# Editing an antibody against a DUF3791 protein

The starting design was an antibody Fv modelled against a DUF3791 domain-containing protein from Prevotellaceae, sitting across a short target loop and the helices around it. Every structure and binding outcome here came from computation rather than experiment.

Target: MDLTHNIIEYVNCCVGAFANRFKLTLAQSYAYLRRFKGIDFLIDCYAAEHTLSIEDVVEDIMLLCQKNGGRVGC

Starting design: VH: EVQLVQSGAEVKKPGESLKISCKGSGYTYDSYFIGWVRQMPGKGLEWMGIIAVSADITRYSPSFQGQVTISADKSITTAYLQWSSLKASDTAMYYCARSEETADFAYWGQGTLVTVSS VL: DIVMTQTPLSSPVTLGQPASISCRSSQSLLNFFGYNALSWLQQRPGQPPRLLIYDATNRLSGVPDRFSGSGAGTDFTLKISRVEAEDVGVYYCMQTLQRPFTFGGGTKVEIK

In silico complex, binder last:
């Protein structure tokens, strides 16, 4: 349970941080990150990402979403 | 078991291009990062940059931004470090390293010695 | 960039005696989960670096228990309880909290 809980808590924190950085609502941030594979990236790369500062993680998901057609941060 | 095998030593002249490789095997986790570390002769370790291989995202240390290119070919589990024009000051040992599930840079390649001289 | 300051630069030690290496960061290394993103590496002569300790205190599988890490925030210590001949080499601390990742300057452990 601890790993699944930790991943959920982590994803929620990153969604919030992304929203704050790019001046989105939480709903907008979640929908954008879900659409452009940002949520999938956070889950799939949890092992490599969860030790980083949230600021660096937000930069990574911004770049990942842009590669998938997202425009936030352009 | 996870292994990182780097390409062999290189002897080059200033102005030449070079691409060295880091081939991974034994991975049980498909989403991983490969980092590159420089060690100049008799000196310490310097982080050059990292690539998130599955996402094809690269991040560079400011000291190396624009000096090298980090890339990967996921289909053959290989990461690359590349110079378009080598300088004598690029003479160093170059290591690749991989993050595992619980620890950053738990696995290191054997190193590639690059010698750049006239 | 987070600056990592490592002391001493050289640690000559009598075989079987303890060694202690200090590492200080220019800012806290606590991450989102409250772990310290601080690693200790060993580089034996002529070899690639080898991870010993991650998250400041956790030994990697296969690392002898004479190696221990302690500390939090900005101050960290690697201890070798009884130095053996195979422990000769250079030890580095490394922060993995913020990119660019940065290393301490290294501590050379040698037998006197």
């Amino acid at each position: 349970m601890d790993l699944t809980h930790n991943i959920i808590e982590y994803v929620n924190c990153c969604v919030g941080a992304f929203a704050n950085r790019f001046k989105l609502t939480l709903a907008q941030s979640y929908a954008y990150l879900r659409r452009f594979k940002g949520i999938d990236f956070l889950i799939d790369c949890y092992a490599a990402e969860h030790t980083l500062s949230i600021e660096d993680v937000v930069e990574d998901i911004m770049l990942l979403c842009q590669k998938n057609g997202g425009r936030v941060g352009c | 078991e996870v292994q990182l095998v780097q390409s062999g030593a290189e002897v080059k002249k200033p102005g030449e291009s070079l691409k060295i490789s880091c081939k991974g095997s034994g991975y049980t986790y498909d989403s991983y990062f490969i980092g590159w570390v420089r060690q100049m002769p008799g000196k310490g370790l310097e982080w050059m940059g990292i690539i998130a291989v599955s996402a094809d995202i690269t991040r560079y240390s400011p000291s190396f931004q624009g000096q090298v290119t980090i890339s990967a070919d996921k289909s053959i589990t290989t990461a690359y470090l590349q110079w378009s024009s080598l300088k004598a000051s690029d003479t160093a040992m170059y290591y690749c390293a991989r993050s595992e599930e619980t620890a950053d840079f738990a696995y290191w390649g054997q190193g590639t010695l690059v010698t750049v001289s006239s | 960039d987070i600056v990592m300051t490592q002391t001493p630069l050289s640690s000559p030690v009598t075989l079987g005696q303890p060694a202690s290496i200090s590492c200080r960061s220019s800012q806290s290394l606590l991450n989102f989960f409250g772990y310290n993103a601080l690693s200790w590496l060993q580089q034996r002569p002529g070899q690639p670096p080898r991870l010993l300790i991650y998250d400041a205190t956790n030994r990697l599988s296969g690392v002898p228990d004479r190696f221990s890490g302690s500390g939090a925030g900005t101050d960290f210590t690697l201890k070798i309880s009884r130095v053996e001949a195979e422990d000769v080499g250079v030890y580095y601390c490394m922060q993995t909290l913020q990119r660019p990742f940065t290393f301490g300057g290294g501590t050379k452990v040698e037998i006197k």

The light chain covered the target's Thr51–Leu52–Ser53 loop and reached the helix carrying Tyr10. The heavy chain lay along target residues Phe41 to Glu49 and Asp56 to Lys67. Numbering is sequential along each chain. Antibody residues are marked heavy or light, and unmarked residues are the target's.

## Mutant 1

The edits were heavy p.Tyr29Phe / light p.Phe32Trp / light p.Leu97Met. Heavy Tyr29 had no steady contact, light Phe32 lay against Glu9, Tyr10, Cys13 and Ile54, and light Leu97 held Ser53.

Honestly, the prediction looked like a large step backward. No reliable pose emerged, leaving the cause unclear.

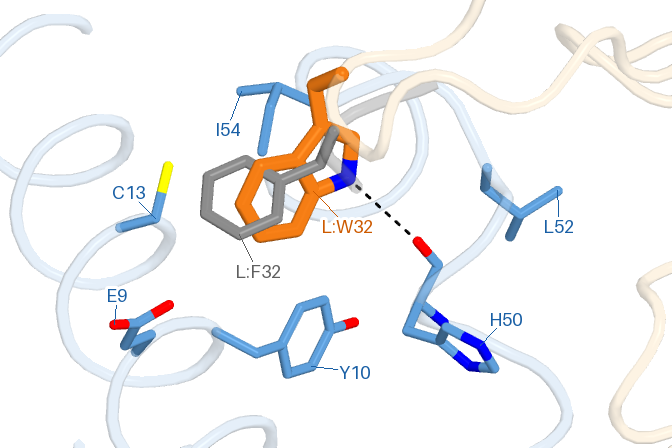
Light p.Phe32Trp near Tyr10, Cys13 and Ile54, with the old side chain gray, the new one orange and target residues blue. Throughout, dashed lines are the polar contacts of just the one model drawn; only those that persist from model to model count as bonds in the text.

## Mutant 2

Heavy p.Asp56Glu / light p.Ala37Ser changed an aspartate salt-bridged to Lys67 and an alanine grazing Thr51.

The modelled binder held the target about as firmly, and neither edit was kept. Glutamate preserved the charge pair, while serine added a hydrogen bond to the Thr51 backbone.

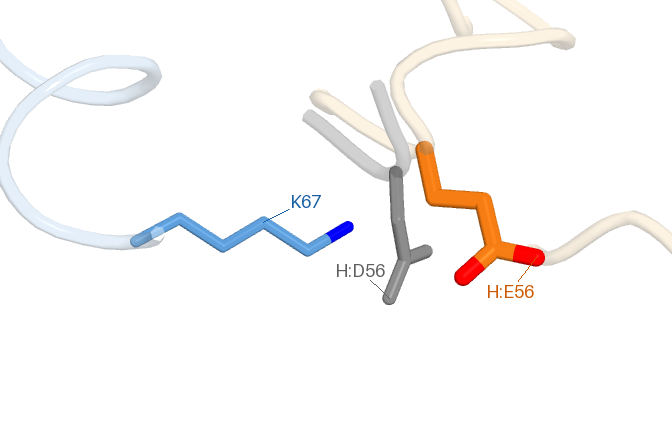
Heavy p.Asp56Glu beside target Lys67.

## Mutant 3

Light p.Phe32Pro/p.Phe33Arg/p.Thr96Ile replaced both rings resting on Tyr10, plus a threonine brushing Thr51 and Leu52.

Recognition was predicted to deteriorate, and the antibody could not be placed with confidence. Lost aromatic packing is one possible cause.

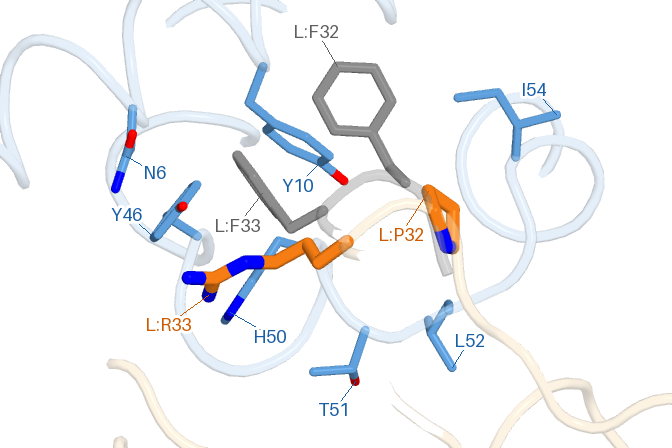
Light p.Phe32Pro/p.Phe33Arg near target Asn6, Tyr10, Tyr46 and His50.

## Mutant 4

Light p.Leu97Pro altered a residue that lay against Ser53 and hydrogen-bonded to it, backbone to backbone.

The computed verdict was strongly destabilizing for binding, with no dependable pose. Proline has no amide hydrogen and restricts the backbone, so it probably disrupted that pairing.

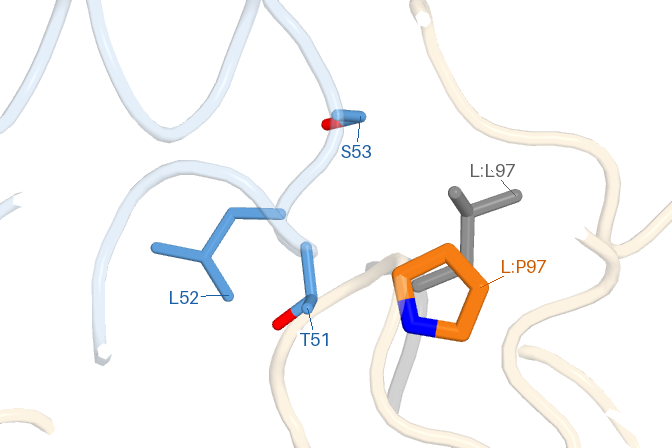
Light p.Leu97Pro beside target Thr51, Leu52 and Ser53.

## Mutant 5

Heavy p.Arg59Tyr replaced an arginine that formed salt bridges with target Asp56 and Asp60 and touched Glu59.

This looked like a step backward in the model, which gave no trustworthy pose. That acidic patch likely favors a positive partner over a neutral ring.

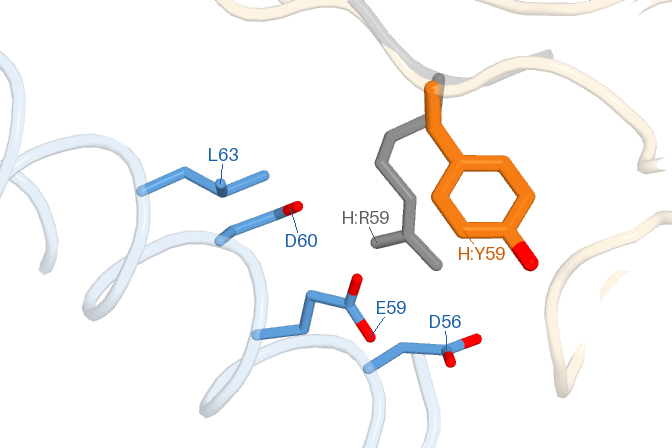
Heavy p.Arg59Tyr near target Asp56, Glu59 and Asp60.

## Mutant 6

Light p.Ala37Gly/p.Leu97Phe changed the alanine grazing Thr51 and the leucine paired with Ser53.

With these edits, the binder was predicted to hold far more firmly, and it became the working design. Light Phe97 kept the Ser53 contacts, and light Gly37 still only grazed Thr51. Heavy Phe33 gained Phe41 and heavy Glu101 gained Leu3, while heavy Ser31 lost its bond to Asp44. The antibody may have settled differently, since the local contacts explain little.

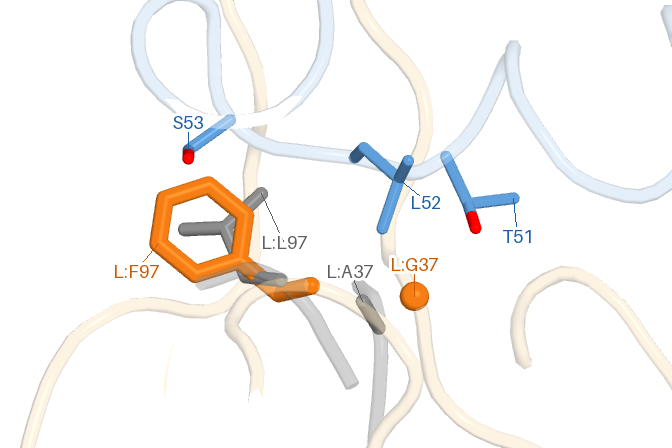
Light p.Ala37Gly/p.Leu97Phe beside target Thr51, Leu52 and Ser53.

## Mutant 7

Next came heavy p.Phe33Ser / heavy p.Ser54Asn / light p.Phe97Tyr. Heavy Phe33 had touched Phe41, Cys45 and Ala48, heavy Ser54 had no steady partner, and light Phe97 held Ser53.

Predicted recognition was essentially unaltered, so the working design stood. Light Tyr97 kept the Ser53 contacts, while heavy Ser33 merely brushed Ala48, suggesting that the heavy-chain ring was dispensable.

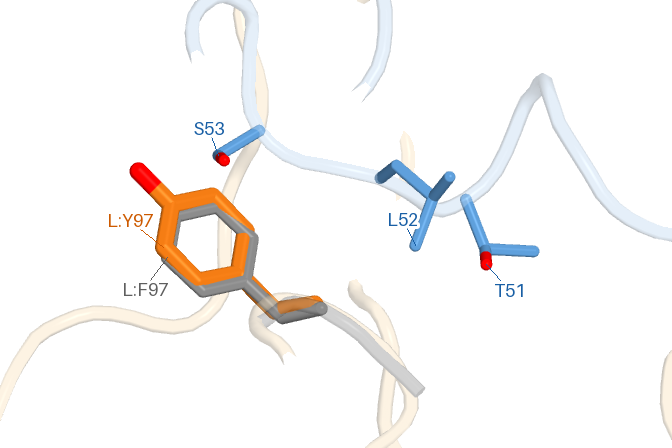
Light p.Phe97Tyr beside target Thr51, Leu52 and Ser53.

## Mutant 8

In heavy p.Ser99Val / heavy p.Glu100Tyr / light p.Asn31Gln, both old heavy residues had skimmed Ala47. Light Asn31 had hydrogen-bonded to the backbones of His50, Thr51 and Leu52.

The combination was predicted to destabilize binding severely. Heavy Val99 gained packing against Ala47 and Ala48, but light Gln31 kept only the His50 bond. Its longer side chain may have fitted the loop poorly.

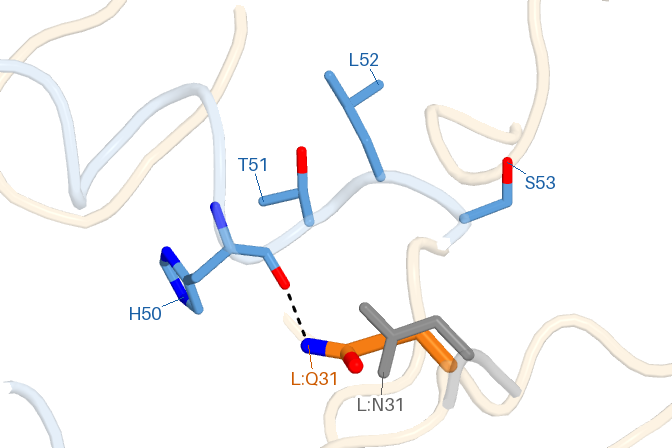
Light p.Asn31Gln near target His50, Thr51 and Leu52.

## Mutant 9

Heavy p.Glu101Asn / light p.Phe97Leu changed the residues resting on Leu3 and Ser53, respectively.

In the model, this looked like a setback. Heavy Asn101 lost Leu3, while light Leu97 still held Ser53. Several heavy-chain contacts returned to their starting arrangement, perhaps undoing the shift in mutant 6.

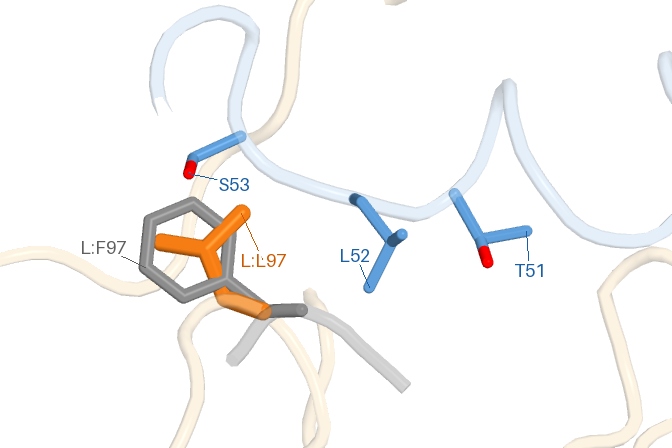
Light p.Phe97Leu beside target Thr51, Leu52 and Ser53.

## Mutant 10

Light p.Asp55His replaced an aspartate hydrogen-bonded to His50.

With this edit, the modelled binder held less firmly. The new histidine lost that bond and only skimmed Thr51, suggesting that His50 is better served by a compact carboxylate.

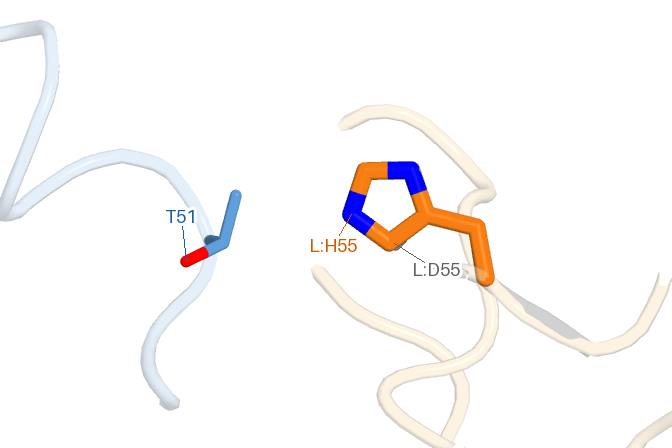
Light p.Asp55His near target Thr51, with the old binder laid onto the new pose.

## Mutant 11

Light p.Asn31Pro/p.Thr96Leu changed the asparagine bonded to the backbone from His50 to Leu52, and a threonine hydrogen-bonded to Thr51.

Recognition was predicted to deteriorate sharply. Light Pro31 simply leaned on Thr51, and light Leu96 kept only its backbone bond. As in mutant 8, losing the asparagine's bonds was a plausible cause, though not an isolated one.

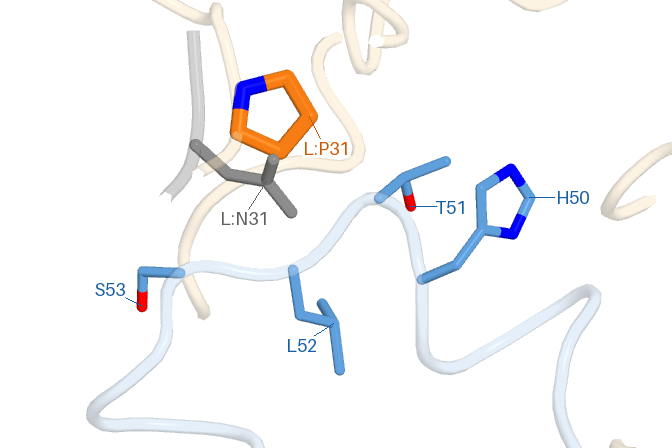
Light p.Asn31Pro near target His50, Thr51 and Leu52.

## Mutant 12

Heavy p.Ile57Phe enlarged a side chain lying against Leu63, Leu64 and Lys67.

The computed verdict was stabilizing for binding, and this became the working design. The ring kept both leucines, left Lys67 and reached Phe41 and Asp60, probably covering this largely hydrophobic patch more fully.

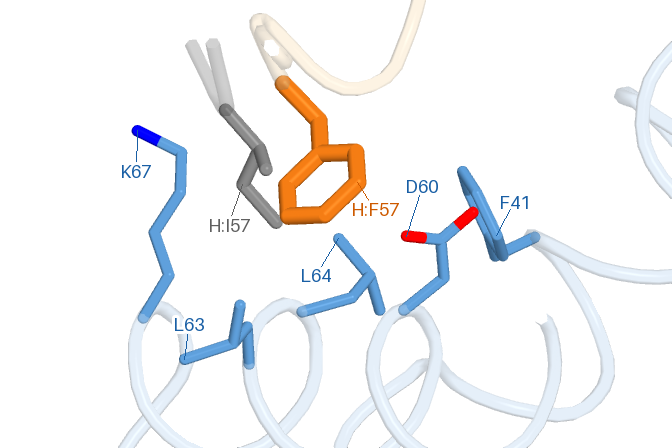
Heavy p.Ile57Phe among target Phe41, Asp60, Leu63 and Leu64.

## Mutant 13

Heavy p.Glu100Gly / light p.Phe33Val replaced a glutamate without steady contacts and a ring touching Glu9, Tyr10 and Tyr46.

Honestly, the prediction looked like a wash, and the edits were dropped. Light Val33 touched His50 instead. New contacts from heavy Ala55 to Phe41 and Lys67 may have offset the lost packing.

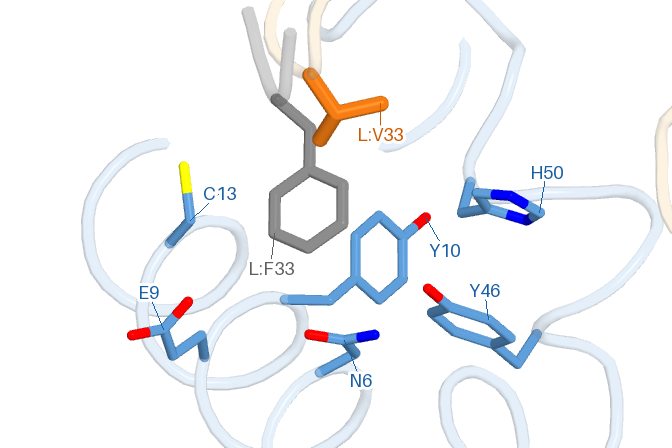
Light p.Phe33Val near target Glu9, Tyr10, Tyr46 and His50.

## Mutant 14

Heavy p.Ser31Lys/p.Phe33Ser/p.Asp104Leu changed a serine grazing Asp44, a ring against Cys45, Ala47 and Ala48, and an aspartate brushing both alanines.

The binder was predicted to hold more firmly, and all three edits entered the working design. Heavy Lys31 formed a salt bridge with Asp44, and heavy Leu104 packed against Ala48, which heavy Ser33 hardly reached. Both the charge pairing and the nonpolar match could have helped.

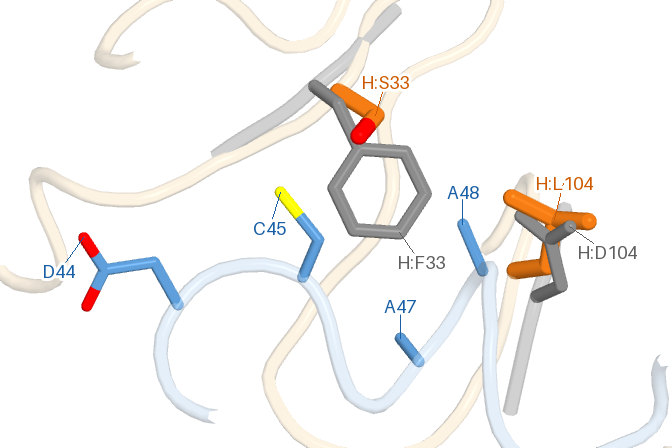
Heavy p.Phe33Ser/p.Asp104Leu near target Cys45, Ala47 and Ala48.

## Mutant 15

Heavy p.Ser33Ala/p.Ser54Asp replaced serines in faint contact, the first with Cys45 and Ala48, the second with Asp44.

The pair was computed to be neutral for binding and was not kept. Heavy Ala33 had no steady contact, and heavy Asp54 put like charge near Asp44 without evident net cost.

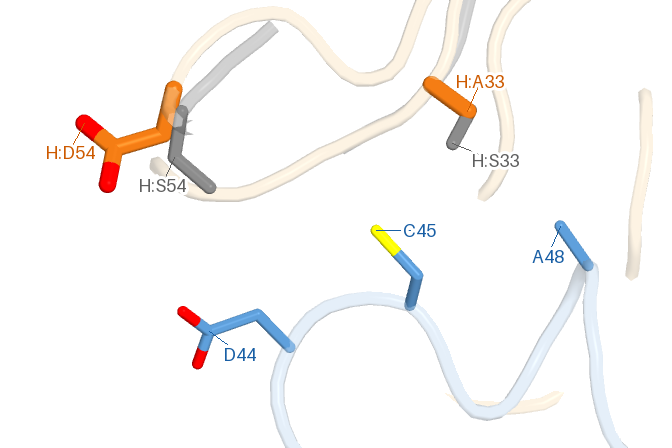
Heavy p.Ser33Ala/p.Ser54Asp near target Asp44, Cys45 and Ala48.

## Mutant 16

Heavy p.Tyr29Phe/p.Phe57Tyr changed a tyrosine skimming Ile43 and Asp44, and the ring covering Phe41, Asp60, Leu63 and Leu64.

The prediction looked like a draw, leaving the working design in place. Heavy Tyr57 kept the packing and hydrogen-bonded to Asp60, while heavy Lys31 lost its salt bridge. Those changes may have cancelled.

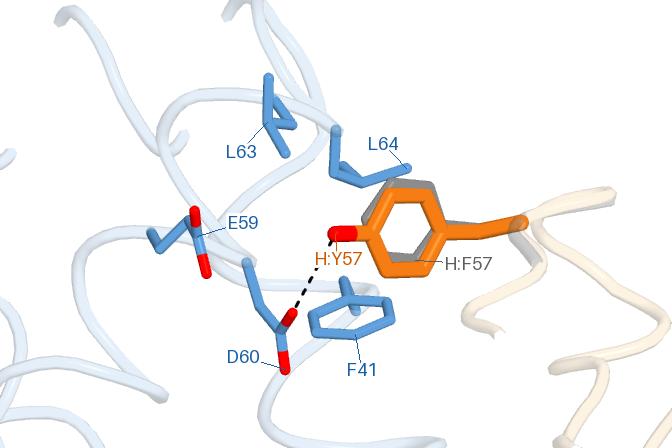
Heavy p.Phe57Tyr among target Phe41, Asp60, Leu63 and Leu64.

## Mutant 17

Heavy p.Tyr29Ser/p.Phe57Ile/p.Glu100Gly shrank those same two rings and a glutamate grazing Ala47.

The modelled binder held about as firmly, and nothing was carried forward. Heavy Ile57 retained only Leu64, but heavy Ala55 gained Phe41 and heavy Arg59 gained Glu59. The ring's advantage in mutant 12 may therefore depend on the surrounding sequence.

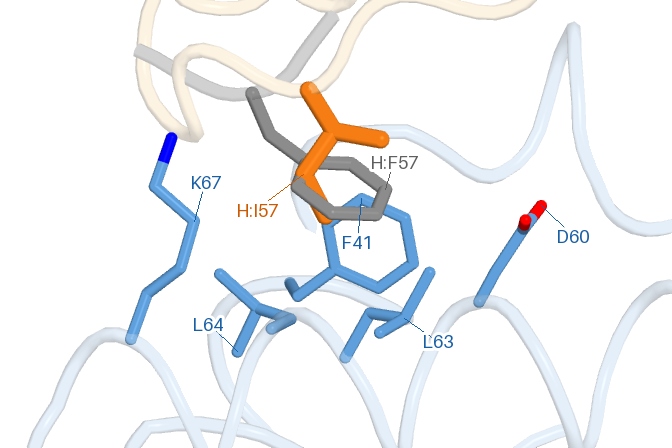
Heavy p.Phe57Ile near target Phe41, Leu63 and Leu64.

## Mutant 18

Heavy p.Ser54Asp / light p.Thr96Ala / light p.Phe97Met changed residues that brushed Asp44, bonded to Thr51 and paired with Ser53, respectively.

Recognition was expected to continue much as before, and the working design stayed. Heavy Asp54 again sat near Asp44. Both light positions kept their backbone bonds, suggesting that these mattered more than the lost threonine hydroxyl.

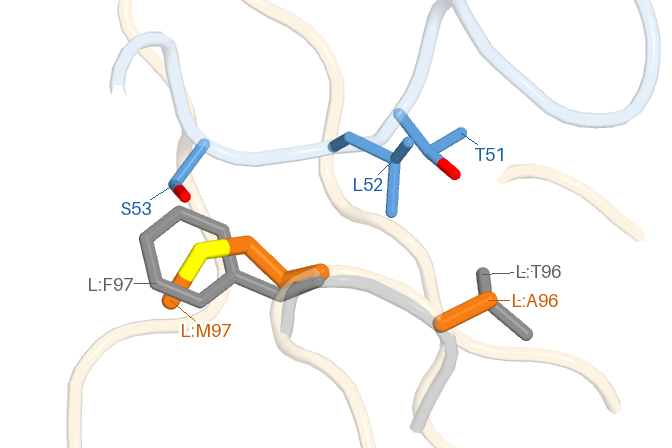
Light p.Thr96Ala/p.Phe97Met beside target Thr51, Leu52 and Ser53.

## The resulting design

Mutant 14 was the best overall, with a confidently modelled interface and far better predicted binding than the start. It carried heavy p.Ser31Lys/p.Phe33Ser/p.Ile57Phe/p.Asp104Leu and light p.Ala37Gly/p.Leu97Phe.

Final design: VH: EVQLVQSGAEVKKPGESLKISCKGSGYTYDKYSIGWVRQMPGKGLEWMGIIAVSADFTRYSPSFQGQVTISADKSITTAYLQWSSLKASDTAMYYCARSEETALFAYWGQGTLVTVSS VL: DIVMTQTPLSSPVTLGQPASISCRSSQSLLNFFGYNGLSWLQQRPGQPPRLLIYDATNRLSGVPDRFSGSGAGTDFTLKISRVEAEDVGVYYCMQTFQRPFTFGGGTKVEIK

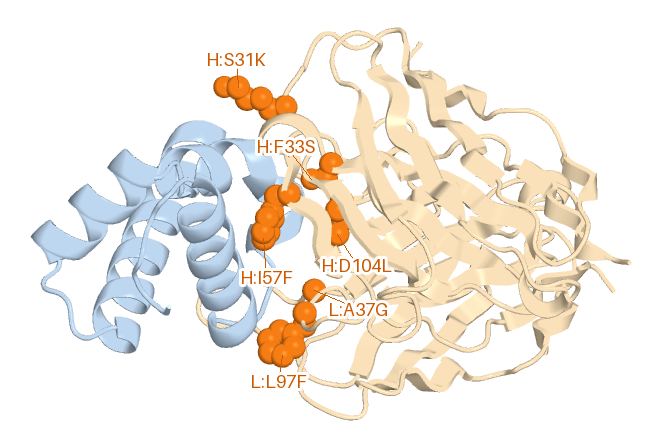
The final complex, with the target pale blue, the binder pale orange and side chains that differ from the start as orange spheres.

## What this target wants

The predictions favor a close hydrogen-bonded fit to the target from His50 to Ser53: light Asn31 along the backbone, light Asp55 at His50, and the backbones of light 96 and 97 at Thr51 and Ser53. Light Phe97 with light Gly37 was favored, although tyrosine and methionine at light 97 were tolerated in combinations.

On the helices, the predictions favor heavy Arg59 at the acidic patch around Asp60 and, depending on context, an aromatic ring at heavy 57 over Phe41, Leu63 and Leu64. Positive heavy Lys31, small heavy Ser33 and nonpolar heavy Leu104 were favored as a set. Light Phe32 and Phe33 covered the Tyr10 helix, though one combination tolerated valine at light 33.

The clearest things to avoid are proline at light 97, tyrosine at heavy 59 and histidine at light 55, each of which weakened predicted binding alone. Replacing light Asn31 or light Phe32 also looks risky, although those positions were only changed alongside others.